Q: Which surface of the target does the binder cover?

A: The target is a dynein light chain from Strongyloidea, and the binder, a nanobody, covers a short helix, the loop and strand that follow it, and one face of a neighbouring helix. All structures and outcomes here are computed, and none has been checked by experiment.

Q: These are the sequences, each numbered sequentially rather than by an antibody scheme.

Target: MNFASRRKMSARRRESRRWRDPLEKALRPENILLKETNASKAKASDAILLLGRAIEECGIENEIATFLKKKFDEKHGDTWQCIVGRNFGMHLDCVEFIHMYISKISILLFRC

Starting binder: QVQLVESGGGLVQAGGSLRLSCTASGYTSSLLKMAWYRQAPGKERELVAAIYRNGVIIYADSVKGRFTISRDNTKNTVSLQMDSLKPEDTAVYYCNALTLDEDSDDPVNFWGQGTQVTVSS

Backbone model:
């Protein structure tokens, strides 16, 4: 049985995820890579755990970004921003950032 | 090729303690994370604790304050000290290590064989 709160339809839920392309197997929480951060270890730990939850619960990249931003605002104060995507360039002067990868998806969670 | 060897599982009374150990051998200089996962019968495998190369440590909420992950860099060993054990901690515990494929940058996970932890009430 899933630890998630859903009515335990884990097989149906997994098969109904929007991410049904060949990379779906690689989109598992154990594959989260912490690339770089200047945030505290506690915040980085929270981000990794929350990304793991987002991957299991969300179906598309902007849902992941919204999920992470909202949870971080709730726990760590306003105002966090989150970019999720596969190929983007960036240059940011930020107070705090946490840069993660899962497979070829980049997740940047930051506060300026 | 990384190989993981686990030890320390067993049967213990509720409230007791166990210490799991996992030693990595082979090419270990590029390990980005070492972790413990667990899987109870009929449940999905779940993260218990992880330690990243830069020193970030994560714990599942269900084990915070009771479990402690640590790393001995001189022996390439990760350990999980499990205190205040509960029957719901009963599971097969797996050691995990994460690296990247040098050519593709794809994640490569290595897993141990698993060690049974049984907590009786």
């Amino acid at each position: 049985m899933n630890f998630a709160s859903r009515r335990k339809m884990s097989a149906r839920r997994r098969e109904s995820r929007r991410w049904r392309d060949p990379l779906e197997k690689a989109l598992r929480p154990e594959n989260i890579l912490l690339k770089e951060t200047n945030a505290s270890k506690a915040k980085a730990s929270d981000a990794i755990l929350l990304l793991g939850r987002a991957i299991e619960e969300c179906g598309i990249e902007n849902e992941i970004a919204t999920f992470l931003k909202k949870k971080f605002d709730e726990k760590h104060g306003d105002t966090w921003q989150c970019i999720v995507g596969r190929n983007f360039g960036m240059h940011l002067d930020c107070v705090e950032f946490i840069h993660m990868y899962i497979s070829k998806i980049s997740i940047l969670l930051f506060r300026c | 090729q990384v190989q993981l060897v686990e030890s320390g599982g067993g049967l213990v009374q509720a409230g007791g303690s166990l210490r799991l150990s996992c030693t990595a051998s082979g090419y270990t200089s590029s390990l980005l994370k070492m972790a413990w996962y667990r899987q109870a019968p009929g449940k999905e495998r779940e993260l218990v604790a992880a330690i990243y190369r830069n020193g970030v440590i994560i714990y599942a909420d269900s084990v915070k304050g009771r479990f402690t992950i640590s790393r001995d860099n001189t022996k390439n060993t990760v350990s999980l000290q499990m205190d205040s054990l509960k029957p719901e901690d009963t599971a097969v515990y797996y050691c995990n290590a994460l690296t990247l494929d040098e050519d593709s940058d794809d994640p490569v996970n290595f897993w141990g064989q698993g060690t049974q932890v049984t907590v009786s009430s």

How do they meet?

A: The binder's CDR2 lies over the target's L34 and the helix face running from K41 to L49. CDR3 meets the target's N31 and L33, while CDR1 and some framework residues reach its E30. Each design is compared with the baseline, the best design so far.

Q: Following I58->Y, how does the binder compare with the baseline?

A: It is predicted to bind far worse. The binder's I58, in CDR2, rests against the target's helix at S45, I48 and L49. With tyrosine there is no reliable pose, so the new contacts are unknown. A long ring with a polar tip may fit this largely greasy patch poorly.

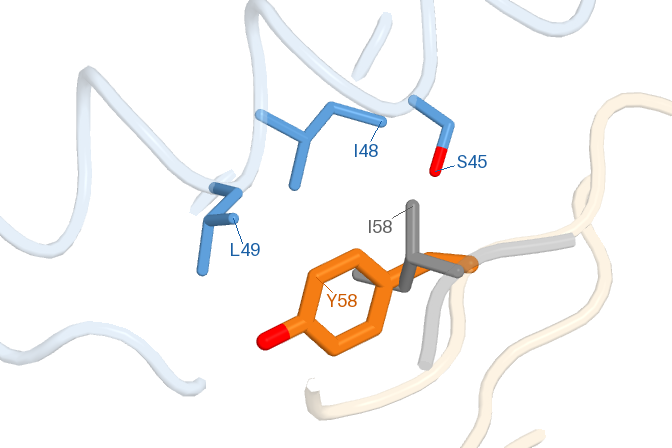
I58->Y beside the target's S45, I48 and L49, with the old side chain gray, the new one orange and target residues blue. Each close-up shows one of several predicted models, with close polar atoms joined by dashes; the text goes by what most predictions agree on, which may be fewer bonds.

Q: How does V56->I/L100->F rate as a modification?

A: Most likely harmful to predicted binding. In the baseline, V56 in CDR2 nestles among the target's L34, K41, A44 and S45, and L100 in CDR3 leans on the target's L33. Both edits add bulk, and the complex can no longer be placed with confidence. Crowding is plausible, but neither edit can be singled out.

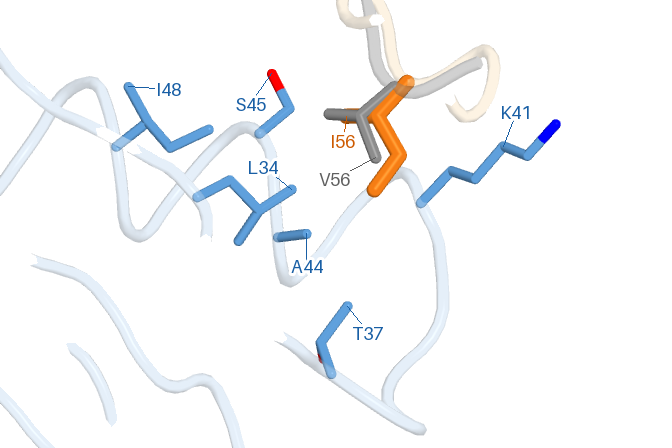
V56->I laid onto the earlier pose, near the target's L34, K41, A44, S45 and I48.

Q: How does K33->Y/N109->T affect the favourability of binding?

A: The predicted favourability goes down. The binder's K33, in CDR1, hydrogen-bonds to the backbone of the target's E30, and N109, in CDR3, to the target's N31. The design has no dependable pose. Replacing both side chains may cost these polar anchors, though their shares are unclear.

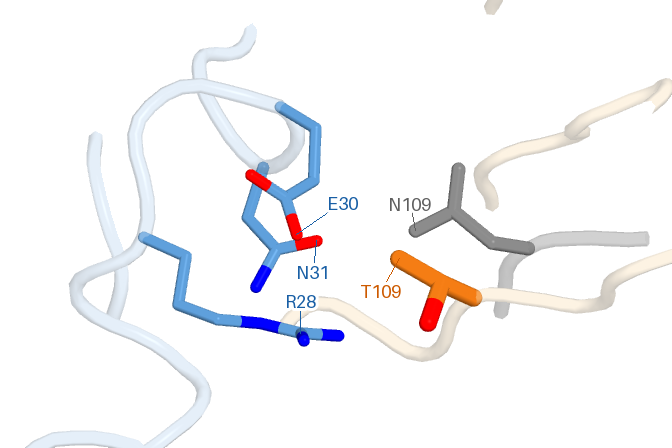
N109->T near the target's R28, E30 and N31.

Q: Would Y52->R count as affinity maturation?

A: No, predicted affinity erodes sharply. Y52, in CDR2, does double duty: it hydrogen-bonds to the backbone of the target's I32 and lies against the target's L34 and I48. Arginine yields no trustworthy pose. A flexible, charged chain is probably a poor substitute for a ring between those hydrocarbon side chains.

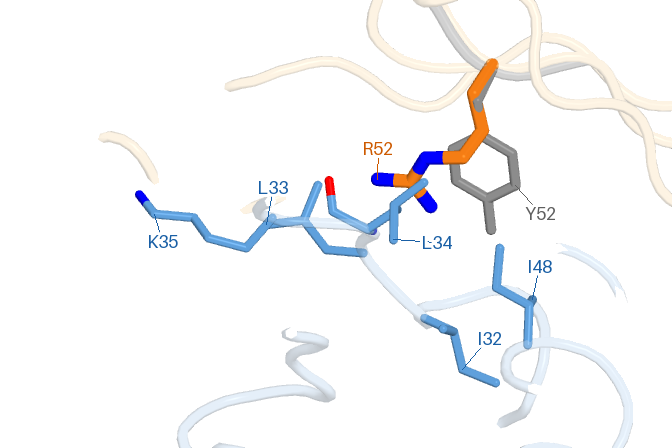
Y52->R laid onto the earlier pose, among the target's I32, L33, L34, K35 and I48.

Q: How does the binder fare after L32->E?

A: It is predicted to bind far better. The binder's L32, in CDR1, only grazes the target's L33, whereas glutamate settles against it. Glutamate can pack with its carbon stem while leaving its charge in water, which may suit this spot. The framework's R45 also loses its salt bridge to the target's E30, so the contacts do not fully explain so large a gain. E32 joins the baseline.

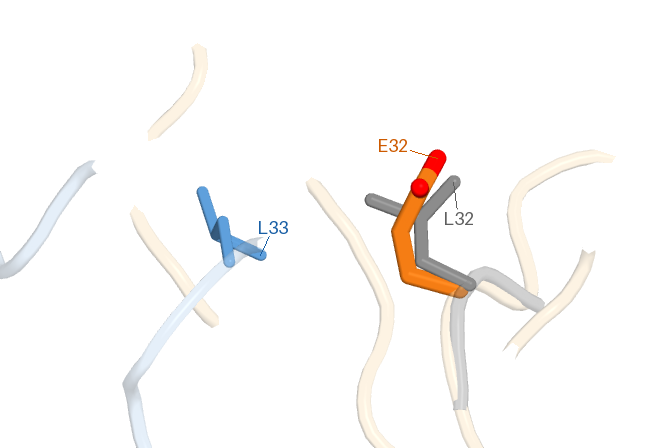
L32->E beside the target's L33.

Q: What is the verdict on N54->D?

A: Probably harmful, by the prediction. The binder's N54, in CDR2, only brushes the target's L34, T37 and K41, and aspartate does the same. Its negative charge finds no salt bridge with K41. The contacts leave the loss unexplained, and N54 stays.

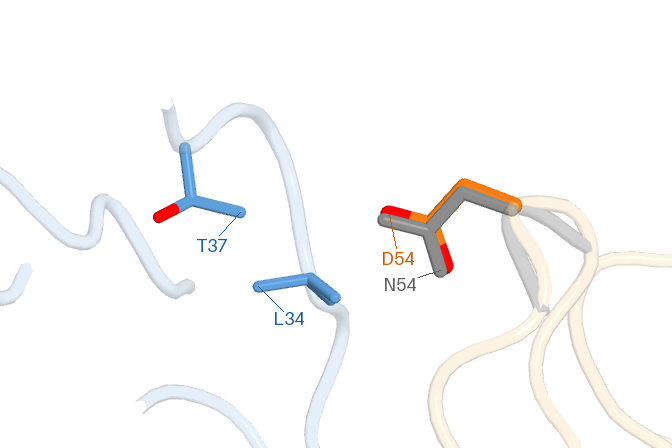
N54->D near the target's L34 and T37.

Q: Does N109->T by itself make binding more or less favourable?

A: Less favourable, as modelled. The hydrogen bond to the target's N31 disappears, and threonine merely skims E30 and N31. The binder's P107 also loses its hold on N31. Threonine's hydroxyl sits closer to the backbone than asparagine's amide and probably cannot reach.

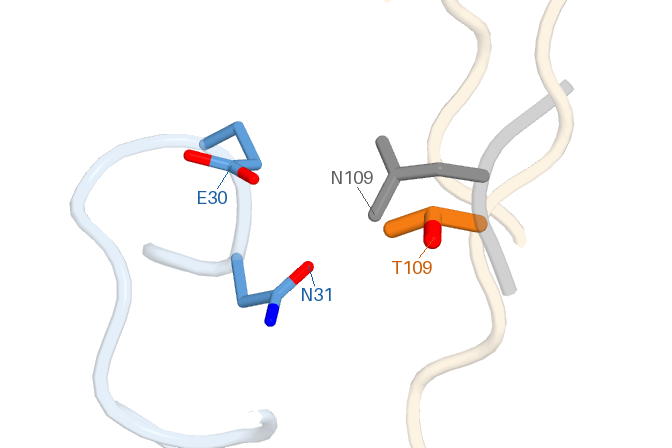
N109->T beside the target's E30 and N31.

Q: Does L98->V mature affinity?

A: No, computed affinity falls. L98, in CDR3, rests on the target's N31 and L33, while the shorter valine hardly reaches E30 and L33. Elsewhere, Y52 gains contact with the target's L33 and the binder's S104 backbone bonds to the target's K104, but the binder's I57 loses its backbone hydrogen bond to the target's S45. The gains apparently do not cover the losses.

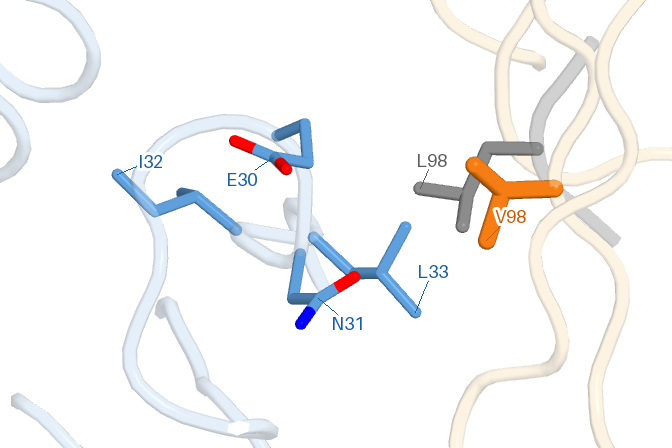
L98->V near the target's E30, N31, I32 and L33.

Q: Where does G55->I leave the binder relative to the baseline?

A: Its predicted binding is far worse. Glycine and isoleucine alike make only glancing contact with the target's K41, and the binder's neighbouring V56 loses its packing there. Glycine allows backbone angles that a branched residue resists, so the edit may distort the CDR2 turn.

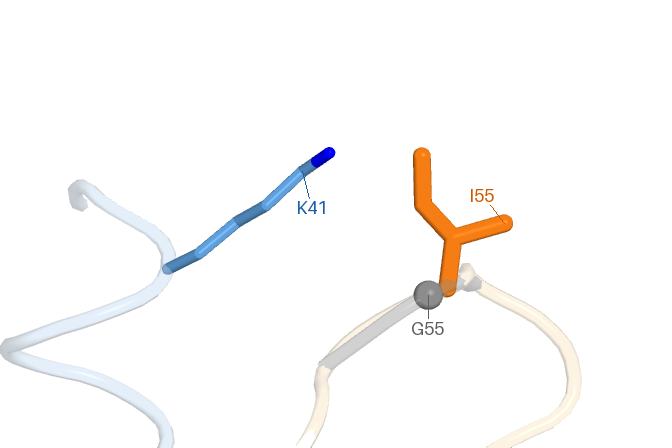
G55->I near the target's K41.

Q: How does V56->I rate on its own?

A: Likely harmful to modelled binding. Isoleucine touches the same target residues as valine: L34, K41, A44 and S45. The contacts therefore give no clear reason, though valine may already fill the space.

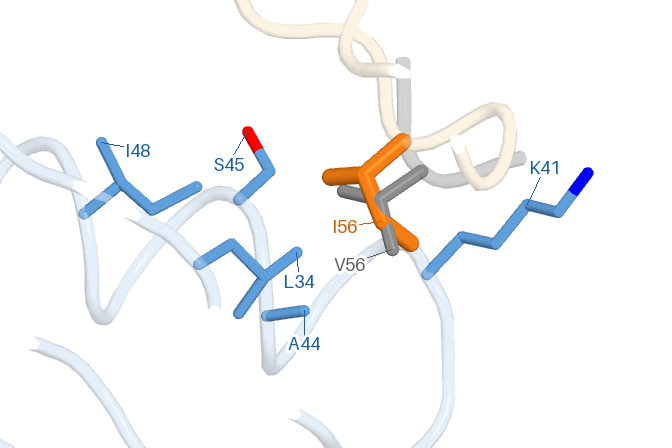
V56->I among the target's L34, K41, A44, S45 and I48.

Q: With E32 now in the binder, what does Y52->R do to the favourability of binding?

A: It drops steeply in the prediction. Tyrosine's bond to the target's I32 backbone and its packing on L34 and I48 again give way to an uncertain pose. The improvement in CDR1 does not rescue this edit.

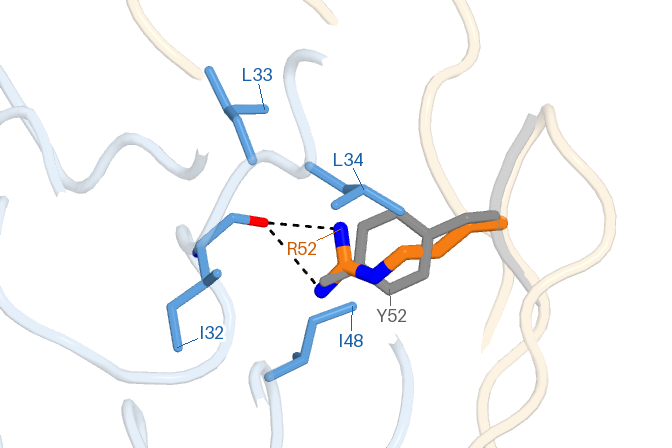
Y52->R near the target's I32, L33, L34 and I48.

Q: Is L98->H an affinity-maturing edit?

A: No, it is expected to erode affinity heavily. Histidine keeps leucine's contact with the target's L33 but loses N31, and the binder shifts its pose. Y52 picks up the target's L33 while the binder's E32 comes off it. With valine also worse, this site seems to prefer leucine's length and nonpolar shape.

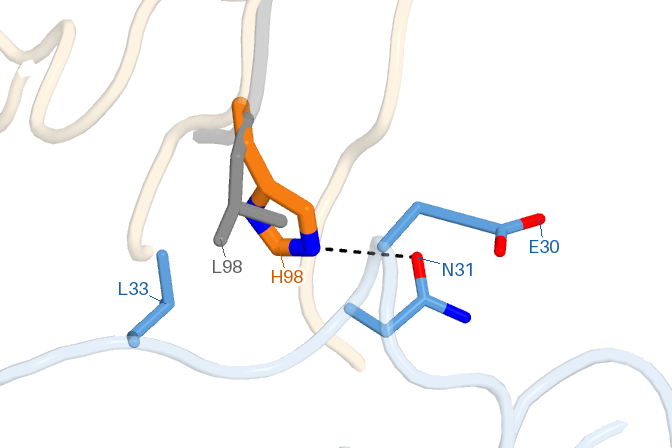
L98->H with the old binder laid onto the new pose, near the target's E30, N31 and L33.

Q: How does N54->Q compare with the baseline?

A: It is predicted to bind better. Where asparagine only brushes the target, glutamine packs against the target's L34 and hydrogen-bonds to its backbone. The extra methylene probably brings the amide within reach of the strand, something the shorter aspartate does not manage either. Q54 is carried forward.

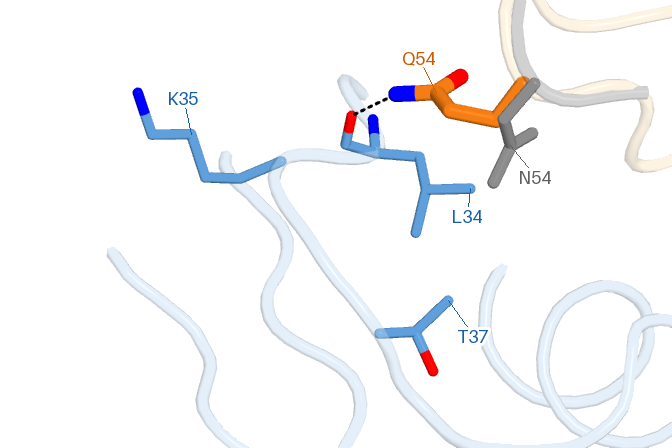
N54->Q beside the target's L34, K35 and T37.

Q: How does Y52->R rate with Q54 in place?

A: Still most likely harmful to predicted binding. This time arginine has a pose, keeping the hydrogen bond to the target's I32 backbone and the contact with I48, but losing L34. That suggests the hydrogen bond is not enough and the ring's packing matters too.

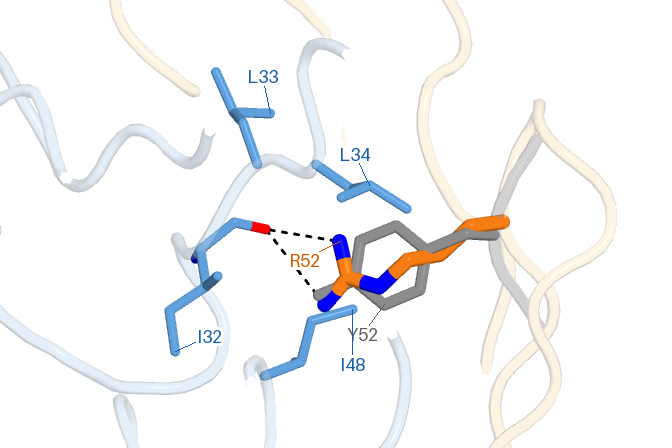
Y52->R among the target's I32, L33, L34 and I48.

Q: How does the favourability of binding respond to R53->K/N109->H?

A: It goes up, as computed. Neither arginine nor lysine at CDR2 position 53 has a lasting contact with the target. H109 keeps the hydrogen bond to the target's N31 and adds packing against E30. Meanwhile Y52 gains the target's L33, and L98 loses N31. Histidine's ring, both polar and broad, is a plausible cause, but neither edit is tested alone. Both enter the baseline.

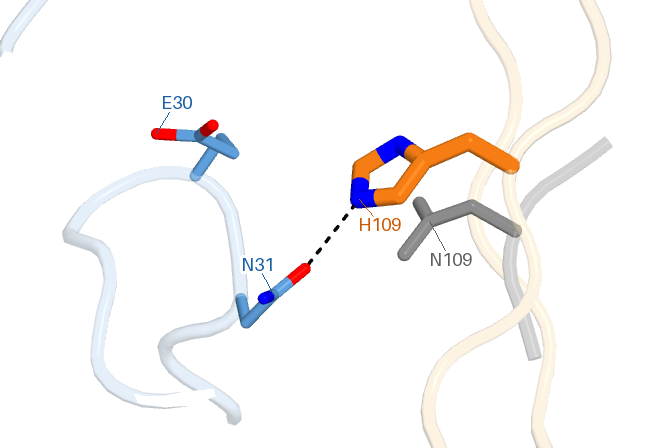
N109->H beside the target's E30 and N31.

Q: Would Y52->I/D105->F mature affinity?

A: No, predicted affinity drops a long way. Isoleucine cannot make tyrosine's hydrogen bond to the target's I32, and it keeps L34 while losing L33 and I48. The binder's Q54 leaves the target's L34 and bonds to the T37 backbone instead. In CDR3, D105 only grazes the target's K104, and phenylalanine finds no stable partner. The visible losses centre on CDR2, though the two edits are not separated.

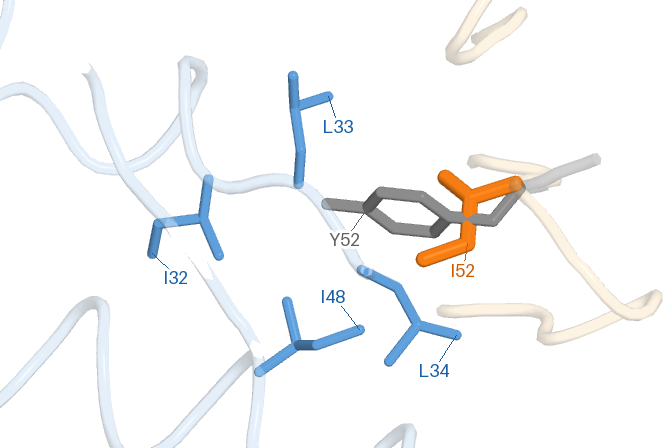
Y52->I near the target's I32, L33, L34 and I48.

Q: How does the binder compare after D105->G?

A: It is predicted to bind comparably. Aspartate's faint contact with the target's K104 vanishes, and glycine makes no lasting one. Despite the opposite charges, that pairing seems to contribute little. The baseline keeps D105.

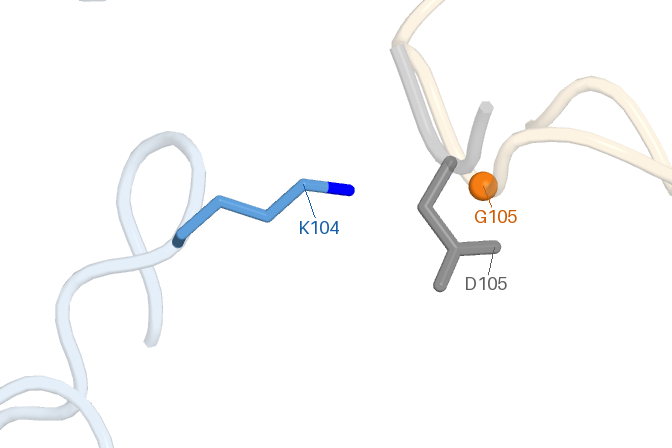
D105->G near the target's K104.

Q: How should Y52->K/I57->M be rated?

A: Most likely very harmful to predicted binding. In the baseline, Y52 engages the target's I32, L33, L34 and I48, and the binder's I57 backbone bonds to the target's S45. The design has no reliable pose. Losing the ring would fit the earlier results at position 52, but methionine's part is unknown.

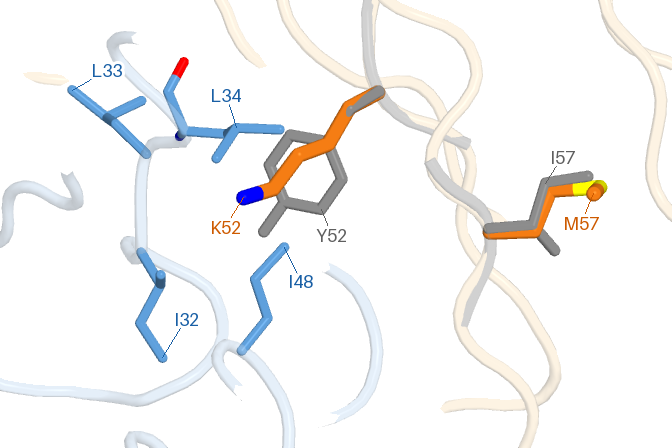
Y52->K/I57->M laid onto the earlier pose, near the target's I32, L33, L34 and I48.

Q: And how does I57->K affect the favourability of binding?

A: It is essentially unchanged in the prediction. Lysine keeps the hydrogen bond to the target's S45. That bond comes from the binder's backbone, which probably explains why so different a side chain is tolerated. I57 stays.

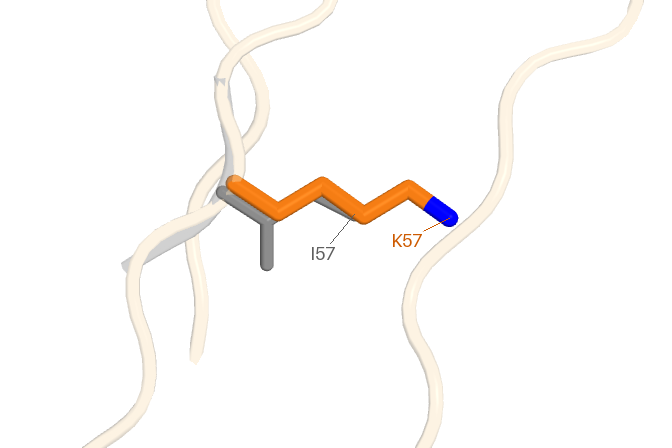
I57->K, with no target residue close enough to be drawn.

Q: Which design is best overall?

A: The one carrying L32->E/R53->K/N54->Q/N109->H. It has a confidently modelled interface and is predicted to bind far better than the start.

Final binder: QVQLVESGGGLVQAGGSLRLSCTASGYTSSLEKMAWYRQAPGKERELVAAIYKQGVIIYADSVKGRFTISRDNTKNTVSLQMDSLKPEDTAVYYCNALTLDEDSDDPVHFWGQGTQVTVSS

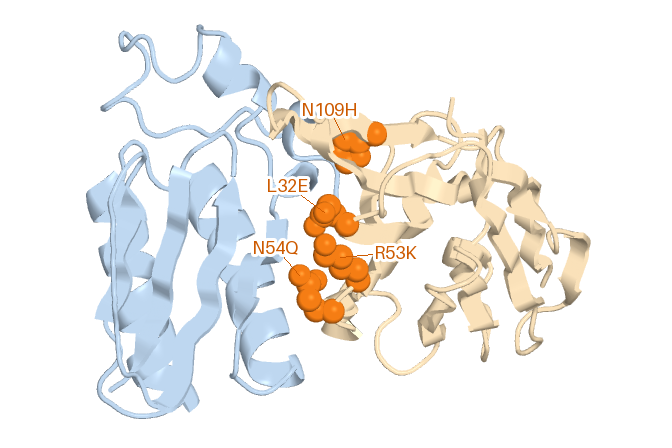
The whole final complex, with the target pale blue, the binder pale orange and the side chains that differ from the start as orange spheres.

Q: What does this target want from a binder?

A: The predictions favor a closely fitted CDR2: tyrosine at 52 to bond with the target's I32 backbone and cover L33, L34 and I48, glycine at 55, and compact V56 and I58 against the target's helix. At 54 they favor glutamine, long enough to reach the target's L34 backbone.

Around the target's L33, they favor glutamate at binder position 32 and leucine at 98, with L100 alongside. At 109 they favor a side chain that can hydrogen-bond to the target's N31, as histidine does while also covering E30. The binder's K33 and P107 hold that same stretch in the model, though neither is tested alone.

They disfavor replacing the ring at 52, adding bulk at 55, 56 or 58, valine or histidine at 98, aspartate at 54 and threonine at 109. Positions 57 and 105 look more forgiving, accepting lysine and glycine respectively with no predicted gain.